Engineer: The target is a response regulatory domain-containing protein from a Verrucomicrobiota bacterium.

Target sequence: MQVLNSSLNHREESGAQASPLGVSADHSVWLLDDDASMLKALGRLLVSAGFNVEKFNHPGAFLARLRQVKCRVAVLDVWMPDMNGLEVQAFLGEVSPKTRIIFISGRDEPSVRQTALDAGAFGFLAKPFEDEVLIQSVRQALDGHSRISKTA

Starting minibinder sequence: QSYDPFIEIIQDLFQKAKKRSKKKLKKALRFFKRILKRLEKTGFPSESMKRFIEDLKKFIEELEKALNQ

This is the structural model for those sequences.
Amino acid sequence: MQVLNSSLNHREESGAQASPLGVSADHSVWLLDDDASMLKALGRLLVSAGFNVEKFNHPGAFLARLRQVKCRVAVLDVWMPDMNGLEVQAFLGEVSPKTRIIFISGRDEPSVRQTALDAGAFGFLAKPFEDEVLIQSVRQALDGHSRISKTA
Amino acid sequence: QSYDPFIEIIQDLFQKAKKRSKKKLKKALRFFKRILKRLEKTGFPSESMKRFIEDLKKFIEELEKALNQ
């Protein structure tokens, strides 16, 4: 079928040093979009707003990172080759259910929006969207206690 | 560009459960079945997802048989 667990068995225990503020590292925003220009633009935007950002251009790298670090907030593109954002959401619902998901989409399709929201997405932003809407959505998702109050 | 990272995560969870006890291993298998059901209910499934689901079904079935015999 595929690679056995050999890479996982080579995972050395980190015997000593968690970061001094491991909690702060857990508050990064993860971006997943196969479009490199979009990743760069959104990454710059969110960094300029004060967030720590990890960028992923492929769902595989995103999911592999979850074995190492917990994700609090993920901004996911919906349509990507090989695995779409709704499929990533489905997997996250079982393996990282506390991850709050904000979708972005270049296709404003009501059934896709409703499917994402019904499955528990924190927010869904159709392009074009204002930069501030994304920033506030991420802030609310990281702060942990409010949903996007003005979205349907 | 496949679902191999999903498989690796599932296999890691299975191996960790296997090291604990047969009871915890059965709980992990029930968890894998829930993942399968959630993936099967995903709207707009890709062809890659459909192939992965079939492979995951076979994996789960084989493990369940081995654990219950």

Analyst: All the structures and binding effects discussed here are computed, and none is measured.

Engineer: What happens when the binder has methionine in place of Gln11, methionine in place of Arg38 and alanine in place of Phe44?

Analyst: Computed binding goes down. Neither the starting design nor this mutant settles reliably on the target, so there are no contacts to explain it. The starting design remains our template, the best so far and the one each mutant is built on and compared with.

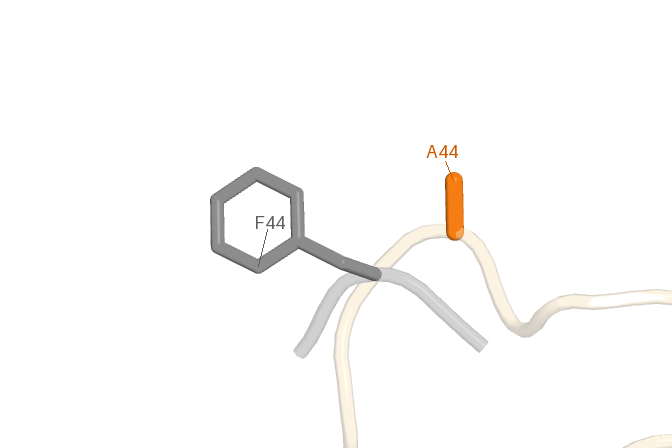
Alanine in place of binder Phe44, with the old binder laid onto the new pose and no target residue near enough to draw; close-ups show old side chains in gray, new ones in orange and target residues in blue. The close-ups each come from a single predicted structure, whose polar contacts are dashed; a bond that most other predictions lack is treated as absent in the text.

Engineer: And proline in place of Phe44, alone?

Analyst: Predicted binding is weaker. Proline restricts the backbone, which might not suit this binder loop, but the placement is too uncertain to say.

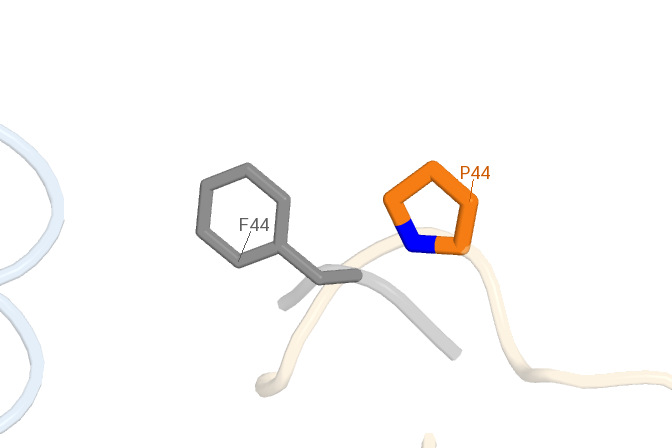
Proline in place of binder Phe44, with the old binder overlaid on the new pose and no target residue in range.

Engineer: How about histidine in place of Arg34, with leucine in place of Phe44?

Analyst: That is a predicted loss. Leucine keeps the loop position hydrophobic, while histidine removes most of a positive charge from the binder's second helix. With no dependable pose, I can't blame either.

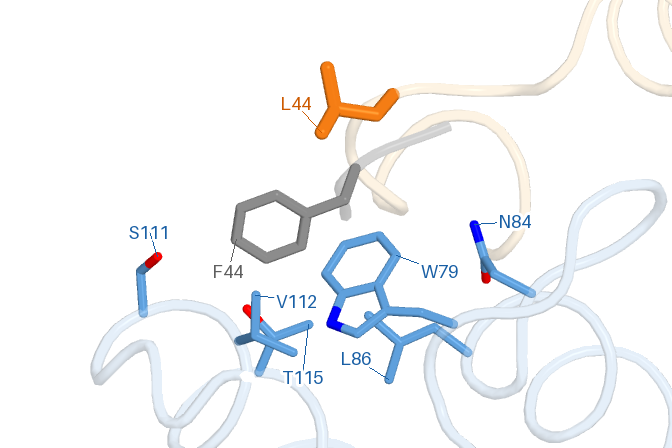
Leucine in place of binder Phe44, with target Trp79, Asn84, Leu86, Ser111, Val112 and Thr115.

Engineer: What does arginine in place of Phe44 do?

Analyst: It is predicted to weaken binding, and again no trustworthy contacts show why. All four mutants lacking Phe44 fare worse, which suggests the ring is useful, perhaps to the binder's own fold.

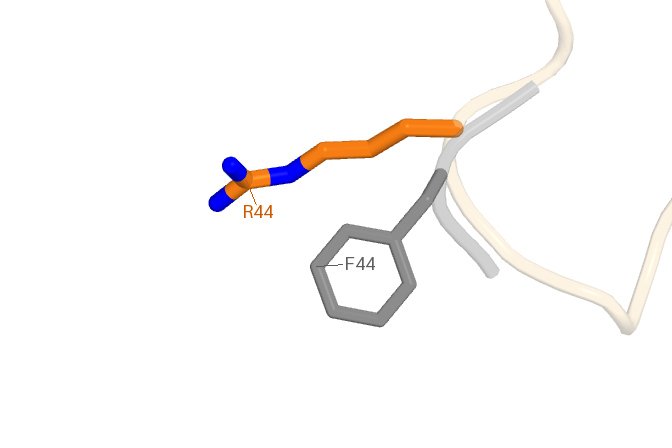
Arginine in place of binder Phe44, with the old binder overlaid on the new pose and no target residue in range.

Engineer: Next door in that loop, what about methionine in place of Gly43?

Analyst: Computed binding drops. Glycine permits turns that other residues find difficult, which may matter here, though the pose remains unresolved.

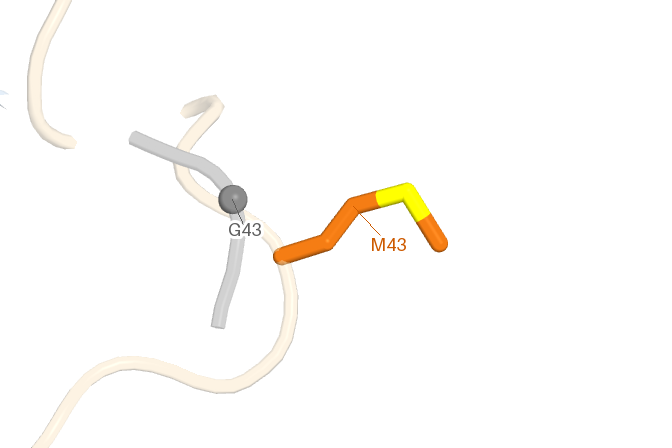
Methionine in place of binder Gly43, with the old binder overlaid on the new pose and no target residue in range.

Engineer: Suppose we have glutamate in place of Arg38.

Analyst: The change is predicted to destabilize the complex. It reverses a charge on the second helix, which would be costly opposite an acidic patch, but neither design is placed firmly enough to identify a partner.

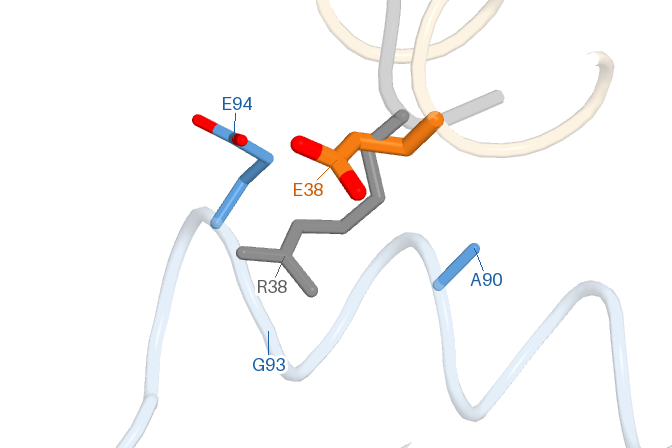
Glutamate in place of binder Arg38, with target Ala90, Gly93 and Glu94.

Engineer: What about histidine in place of Gln1, tyrosine in place of Phe6 and valine in place of Ile10?

Analyst: Predicted binding is about the same. These changes to the binder's tip and first helix still yield no clear docking position, and the starting design stays the template.

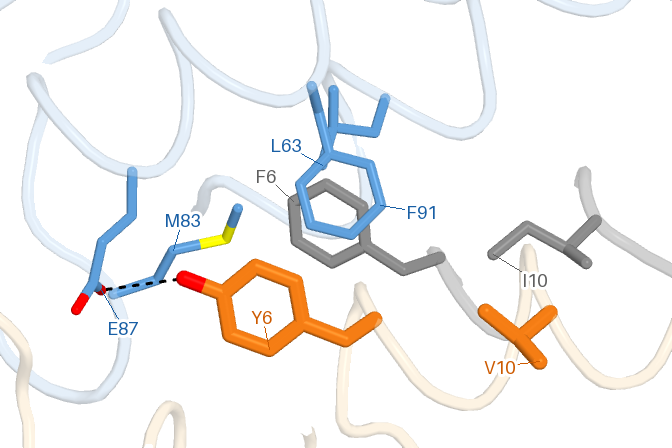
Tyrosine in place of binder Phe6 and valine in place of Ile10, with target Leu63, Met83, Glu87 and Phe91.

Engineer: Now take methionine in place of Phe6, methionine in place of Leu25 and leucine in place of Ile35.

Analyst: Computed binding goes up sharply, and a well-defined pose appears. Binder Met6, on the first helix, nestles against target Leu63, Met83 and Phe91. Leu35, on the second, meets target Phe91 and Glu94, while Met25 makes no consistent contact. Flexible methionine and helix-friendly leucine plausibly fit the hydrophobic patch around Phe91 better, though the three changes can't be separated. This mutant becomes the template.

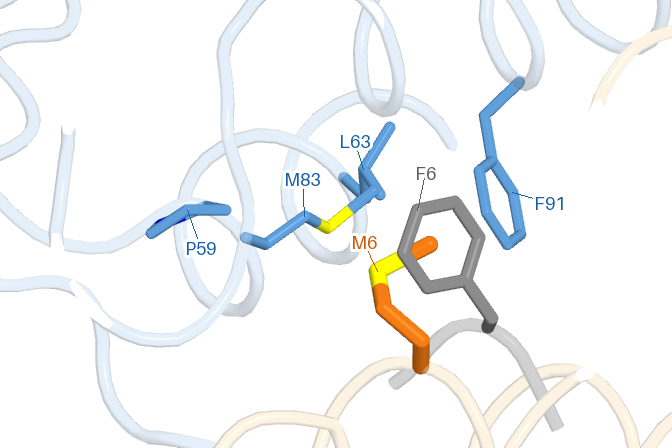
Methionine in place of binder Phe6, with target Pro59, Leu63, Met83 and Phe91.

Engineer: What comes of serine in place of Gln1?

Analyst: A large predicted gain. Gln1 has no lasting contact, and Ser1 only grazes target His58 and Asp82, but the binder repositions. The backbone of its Ser2 now hydrogen-bonds to Asp82, and Ser2 and Tyr3 rest on target Met83, which Met6 leaves. Binder Lys16 also moves away from the like charge of target Arg67. The benefit therefore seems indirect, with a smaller residue letting the tip settle. Ser1 joins the template.

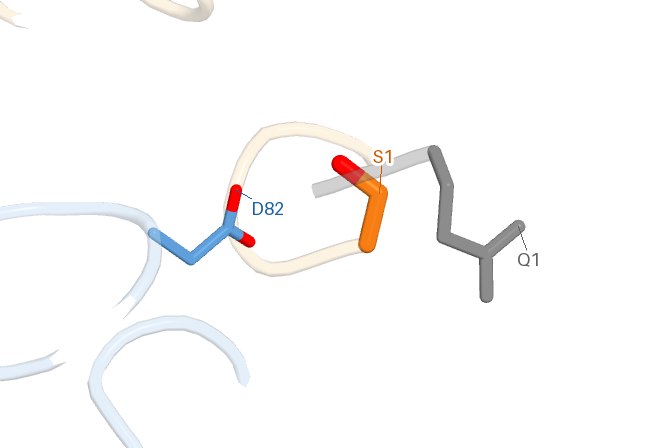
Serine in place of binder Gln1, with target Asp82 and the old binder overlaid on the new pose.

Engineer: How does the binder fare with tryptophan in place of Leu39 and histidine in place of Met49?

Analyst: Predicted binding is much weaker. In the template, Leu39 lies against target Phe91, and Met49, on the third helix, against Glu87 and Phe91. Trp39 meets Met83 and Glu87 instead, and His49 loses steady contact. The pose moves, bringing binder Ile9 and Ile10 onto Phe91 but taking Tyr3 off it. The bulky ring, the polar histidine or both may disrupt the fit around Phe91.

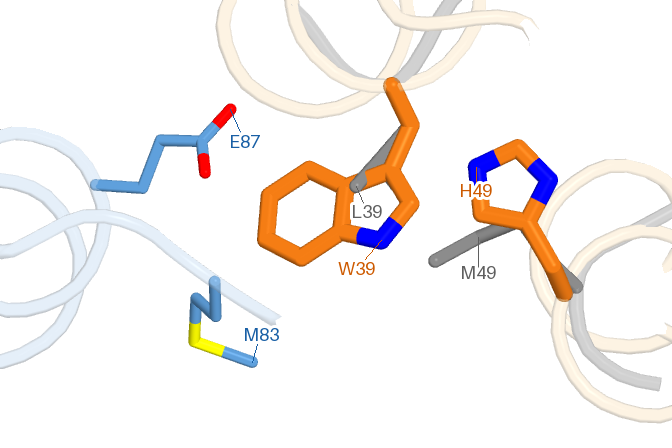
Tryptophan in place of binder Leu39 and histidine in place of Met49, with target Met83 and Glu87 and the old binder overlaid on the new pose.

Engineer: And alanine in place of Ser1, plus tyrosine in place of Phe52?

Analyst: Together they are predicted to destabilize the complex greatly. Ala1 loses serine's light touch on target His58 and Asp82. On the third helix, Phe52 sits against target Phe91, whereas Tyr52 hardly reaches it. The binder shifts, and although its Met6 and Met49 pick up target Met83, Ser2 loses that contact and its hydrogen bond to Asp82. A hydroxyl may be needed at position 1, unwelcome at 52, or both.

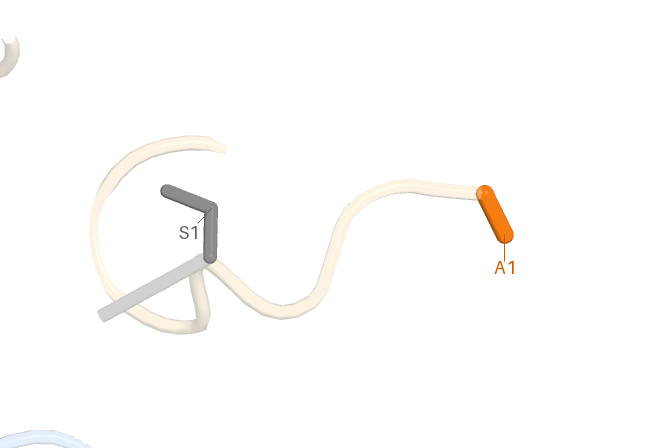
Alanine in place of binder Ser1, with the old binder overlaid on the new pose and no target residue in range.

Engineer: What about leucine in place of Arg34 and leucine in place of Phe52?

Analyst: Computed binding goes down. Arg34 forms a salt bridge with target Glu94, which uncharged Leu34 merely brushes. Leu52 still contacts target Phe91, so the missing bridge is the more obvious suspect. However, binder Ser48 also loses its hydrogen bond to target Asp82, and Ser2 its packing there, so I can't clear either change.

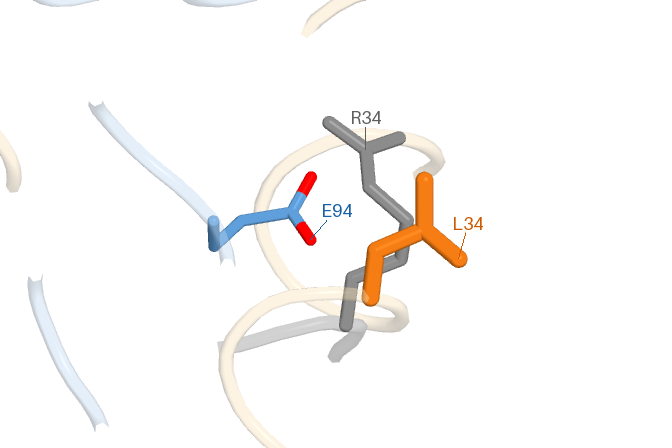
Leucine in place of binder Arg34, with target Glu94.

Engineer: Consider glutamate in place of Leu35, with alanine in place of Pro45.

Analyst: The predicted loss is large, and the binder no longer has a reliable pose. Leu35 lies against target Phe91 and Glu94, so glutamate would put a negative charge beside an aromatic ring and another acid. Pro45 only skims target Glu87, but may help shape its loop.

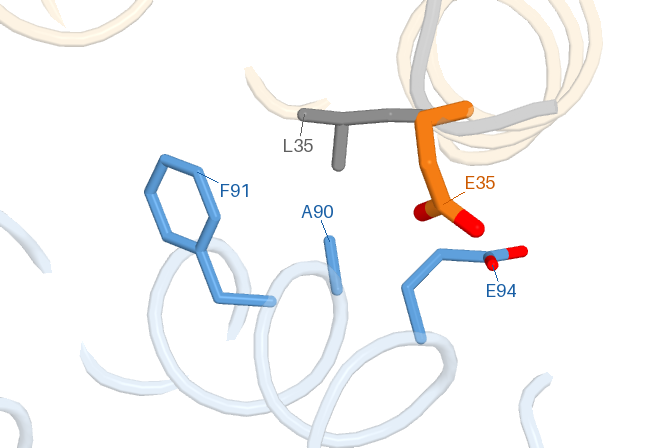
Glutamate in place of binder Leu35, laid onto the template's pose, with target Ala90, Phe91 and Glu94.

Engineer: What is the effect of alanine in place of Pro5 and leucine in place of Thr42?

Analyst: The pair is predicted to strengthen binding. Ala5 keeps proline's contacts with target Gly60, Leu63 and Ala64. Leu42 keeps threonine's with Leu86 and Glu87, and adds Ala90. As the pose adjusts, binder Ser2 hydrogen-bonds to the backbone of Gly60, Met6 regains Met83 and Ile9 reaches Phe91. In exchange, Ser2 loses its packing on Asp82, and Tyr3 gives up Met83 and a hydrogen bond to Glu87. Alanine may relax the first helix, and leucine may cover more hydrophobic surface. Both enter the template, with the credit unresolved.

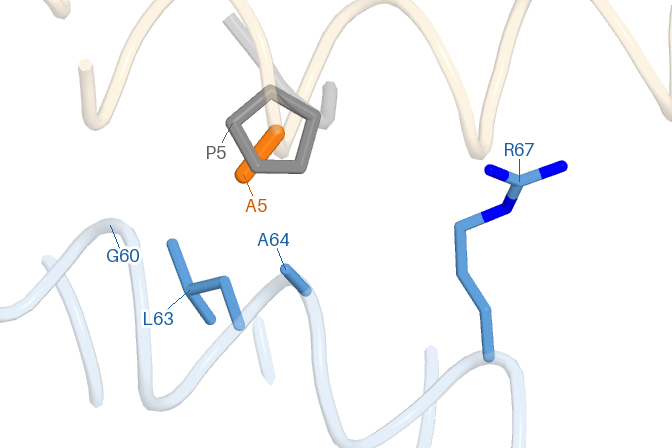
Alanine in place of binder Pro5, with target Gly60, Leu63, Ala64 and Arg67.

Engineer: What about arginine in place of Leu35 and tyrosine in place of Ser48?

Analyst: Computed binding falls steeply, and the placement becomes uncertain. Arginine might seem to suit target Glu94, but Leu35 also covers Phe91, where a charge is probably unwelcome. Ser48 hydrogen-bonds to target Asp82, and the much longer tyrosine is unlikely to do so from the same spot.

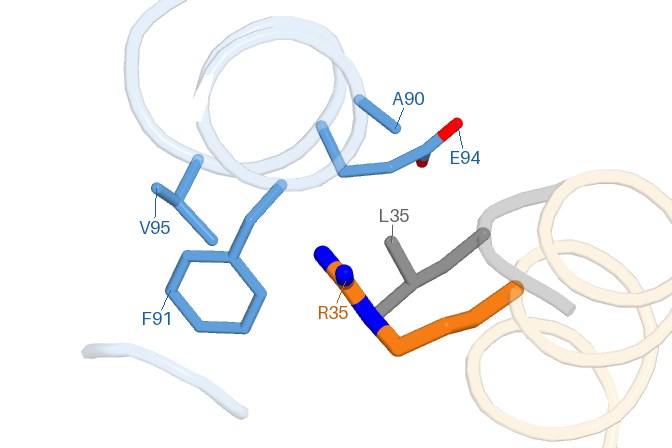
Arginine in place of binder Leu35, with target Ala90, Phe91, Glu94 and Val95.

Engineer: And isoleucine in place of Phe31, asparagine in place of Leu35 and phenylalanine in place of Leu42?

Analyst: Predicted binding is far weaker. Phe31 leans on target Glu94 and Val95, while Ile31 makes only glancing contact with Gln2 and Glu94. Asn35 retains Glu94 but loses Phe91, and Phe42 has the same partners as leucine. Binder Ile10 gains Phe91 and Asp12 forms a salt bridge with target Arg67, yet these apparently don't make up for the second helix's lost hydrophobic packing.

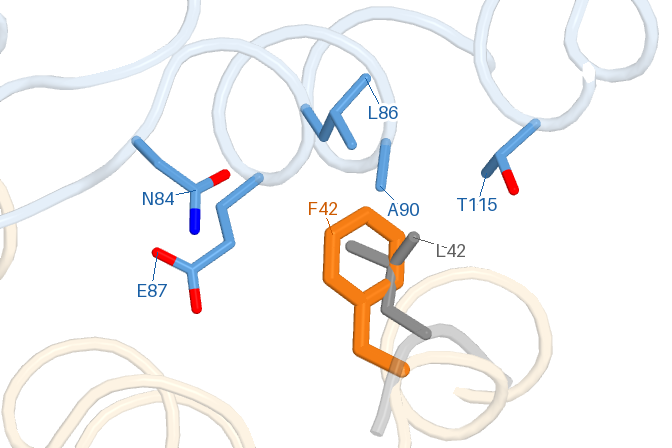
Phenylalanine in place of binder Leu42, with target Asn84, Leu86, Glu87, Ala90 and Thr115.

Engineer: What happens with arginine in place of Ala5 and arginine in place of Leu39?

Analyst: There is a heavy predicted loss, with no dependable pose left. Ala5 fits against target Gly60, Leu63 and Ala64, and Leu39 against Ala90. Both spots are nonpolar, and a long, charged side chain could plausibly spoil either.

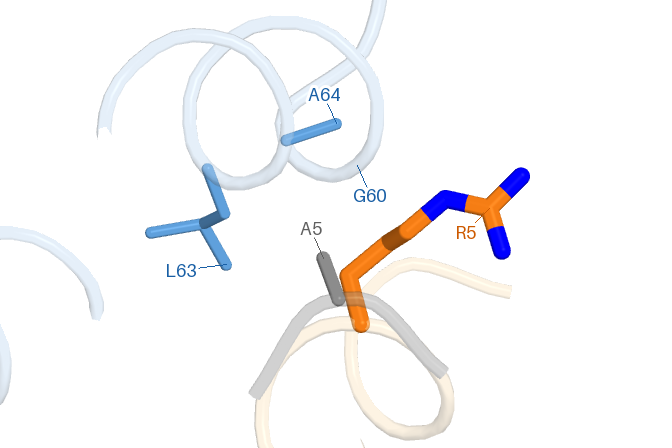
Arginine in place of binder Ala5, with target Gly60, Leu63 and Ala64.

Engineer: Which design comes out best, then?

Analyst: The template carrying Ser1, Ala5, Met6, Met25, Leu35 and Leu42. Its predicted binding is far stronger than the starting design's, and its interface is modelled with confidence.

Final sequence: SSYDAMIEIIQDLFQKAKKRSKKKMKKALRFFKRLLKRLEKLGFPSESMKRFIEDLKKFIEELEKALNQ

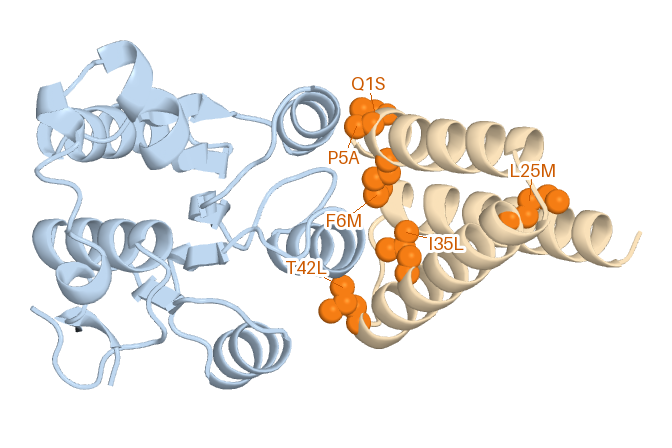
The whole final complex, with the target in pale blue, the binder in pale orange and side chains that differ from the start as orange spheres.

Engineer: What does this target want from a binder?

Analyst: The predictions favor hydrophobic side chains gathered around target Phe91, supplied by binder Met6, Ile9, Leu35 and Phe52. Nearby, they favor a compact residue at position 5 against Gly60, Leu63 and Ala64, leucines at 39 and 42 over Ala90, Met49 along Glu87, and Phe31 against Glu94 and Val95.

Around that center, the modelled interface matches the target's charges. Binder Arg34 and Arg38 form salt bridges with Glu94, which may explain the predicted loss with glutamate at 38, and binder Glu8 pairs with Arg67. Small polar residues serve the other acids: Ser2 and Ser48 hydrogen-bond to Asp82, and Ser46 to Glu87 and the backbone of Asp82. Serine is also preferred to glutamine at position 1.

The predictions argue against charged or polar residues at 35, bulky or charged ones at 5 and 39, and giving up the arginines facing Glu94, although most of that evidence comes from combined changes. They also favor leaving Gly43 and Phe44 alone, for reasons the contacts don't reveal.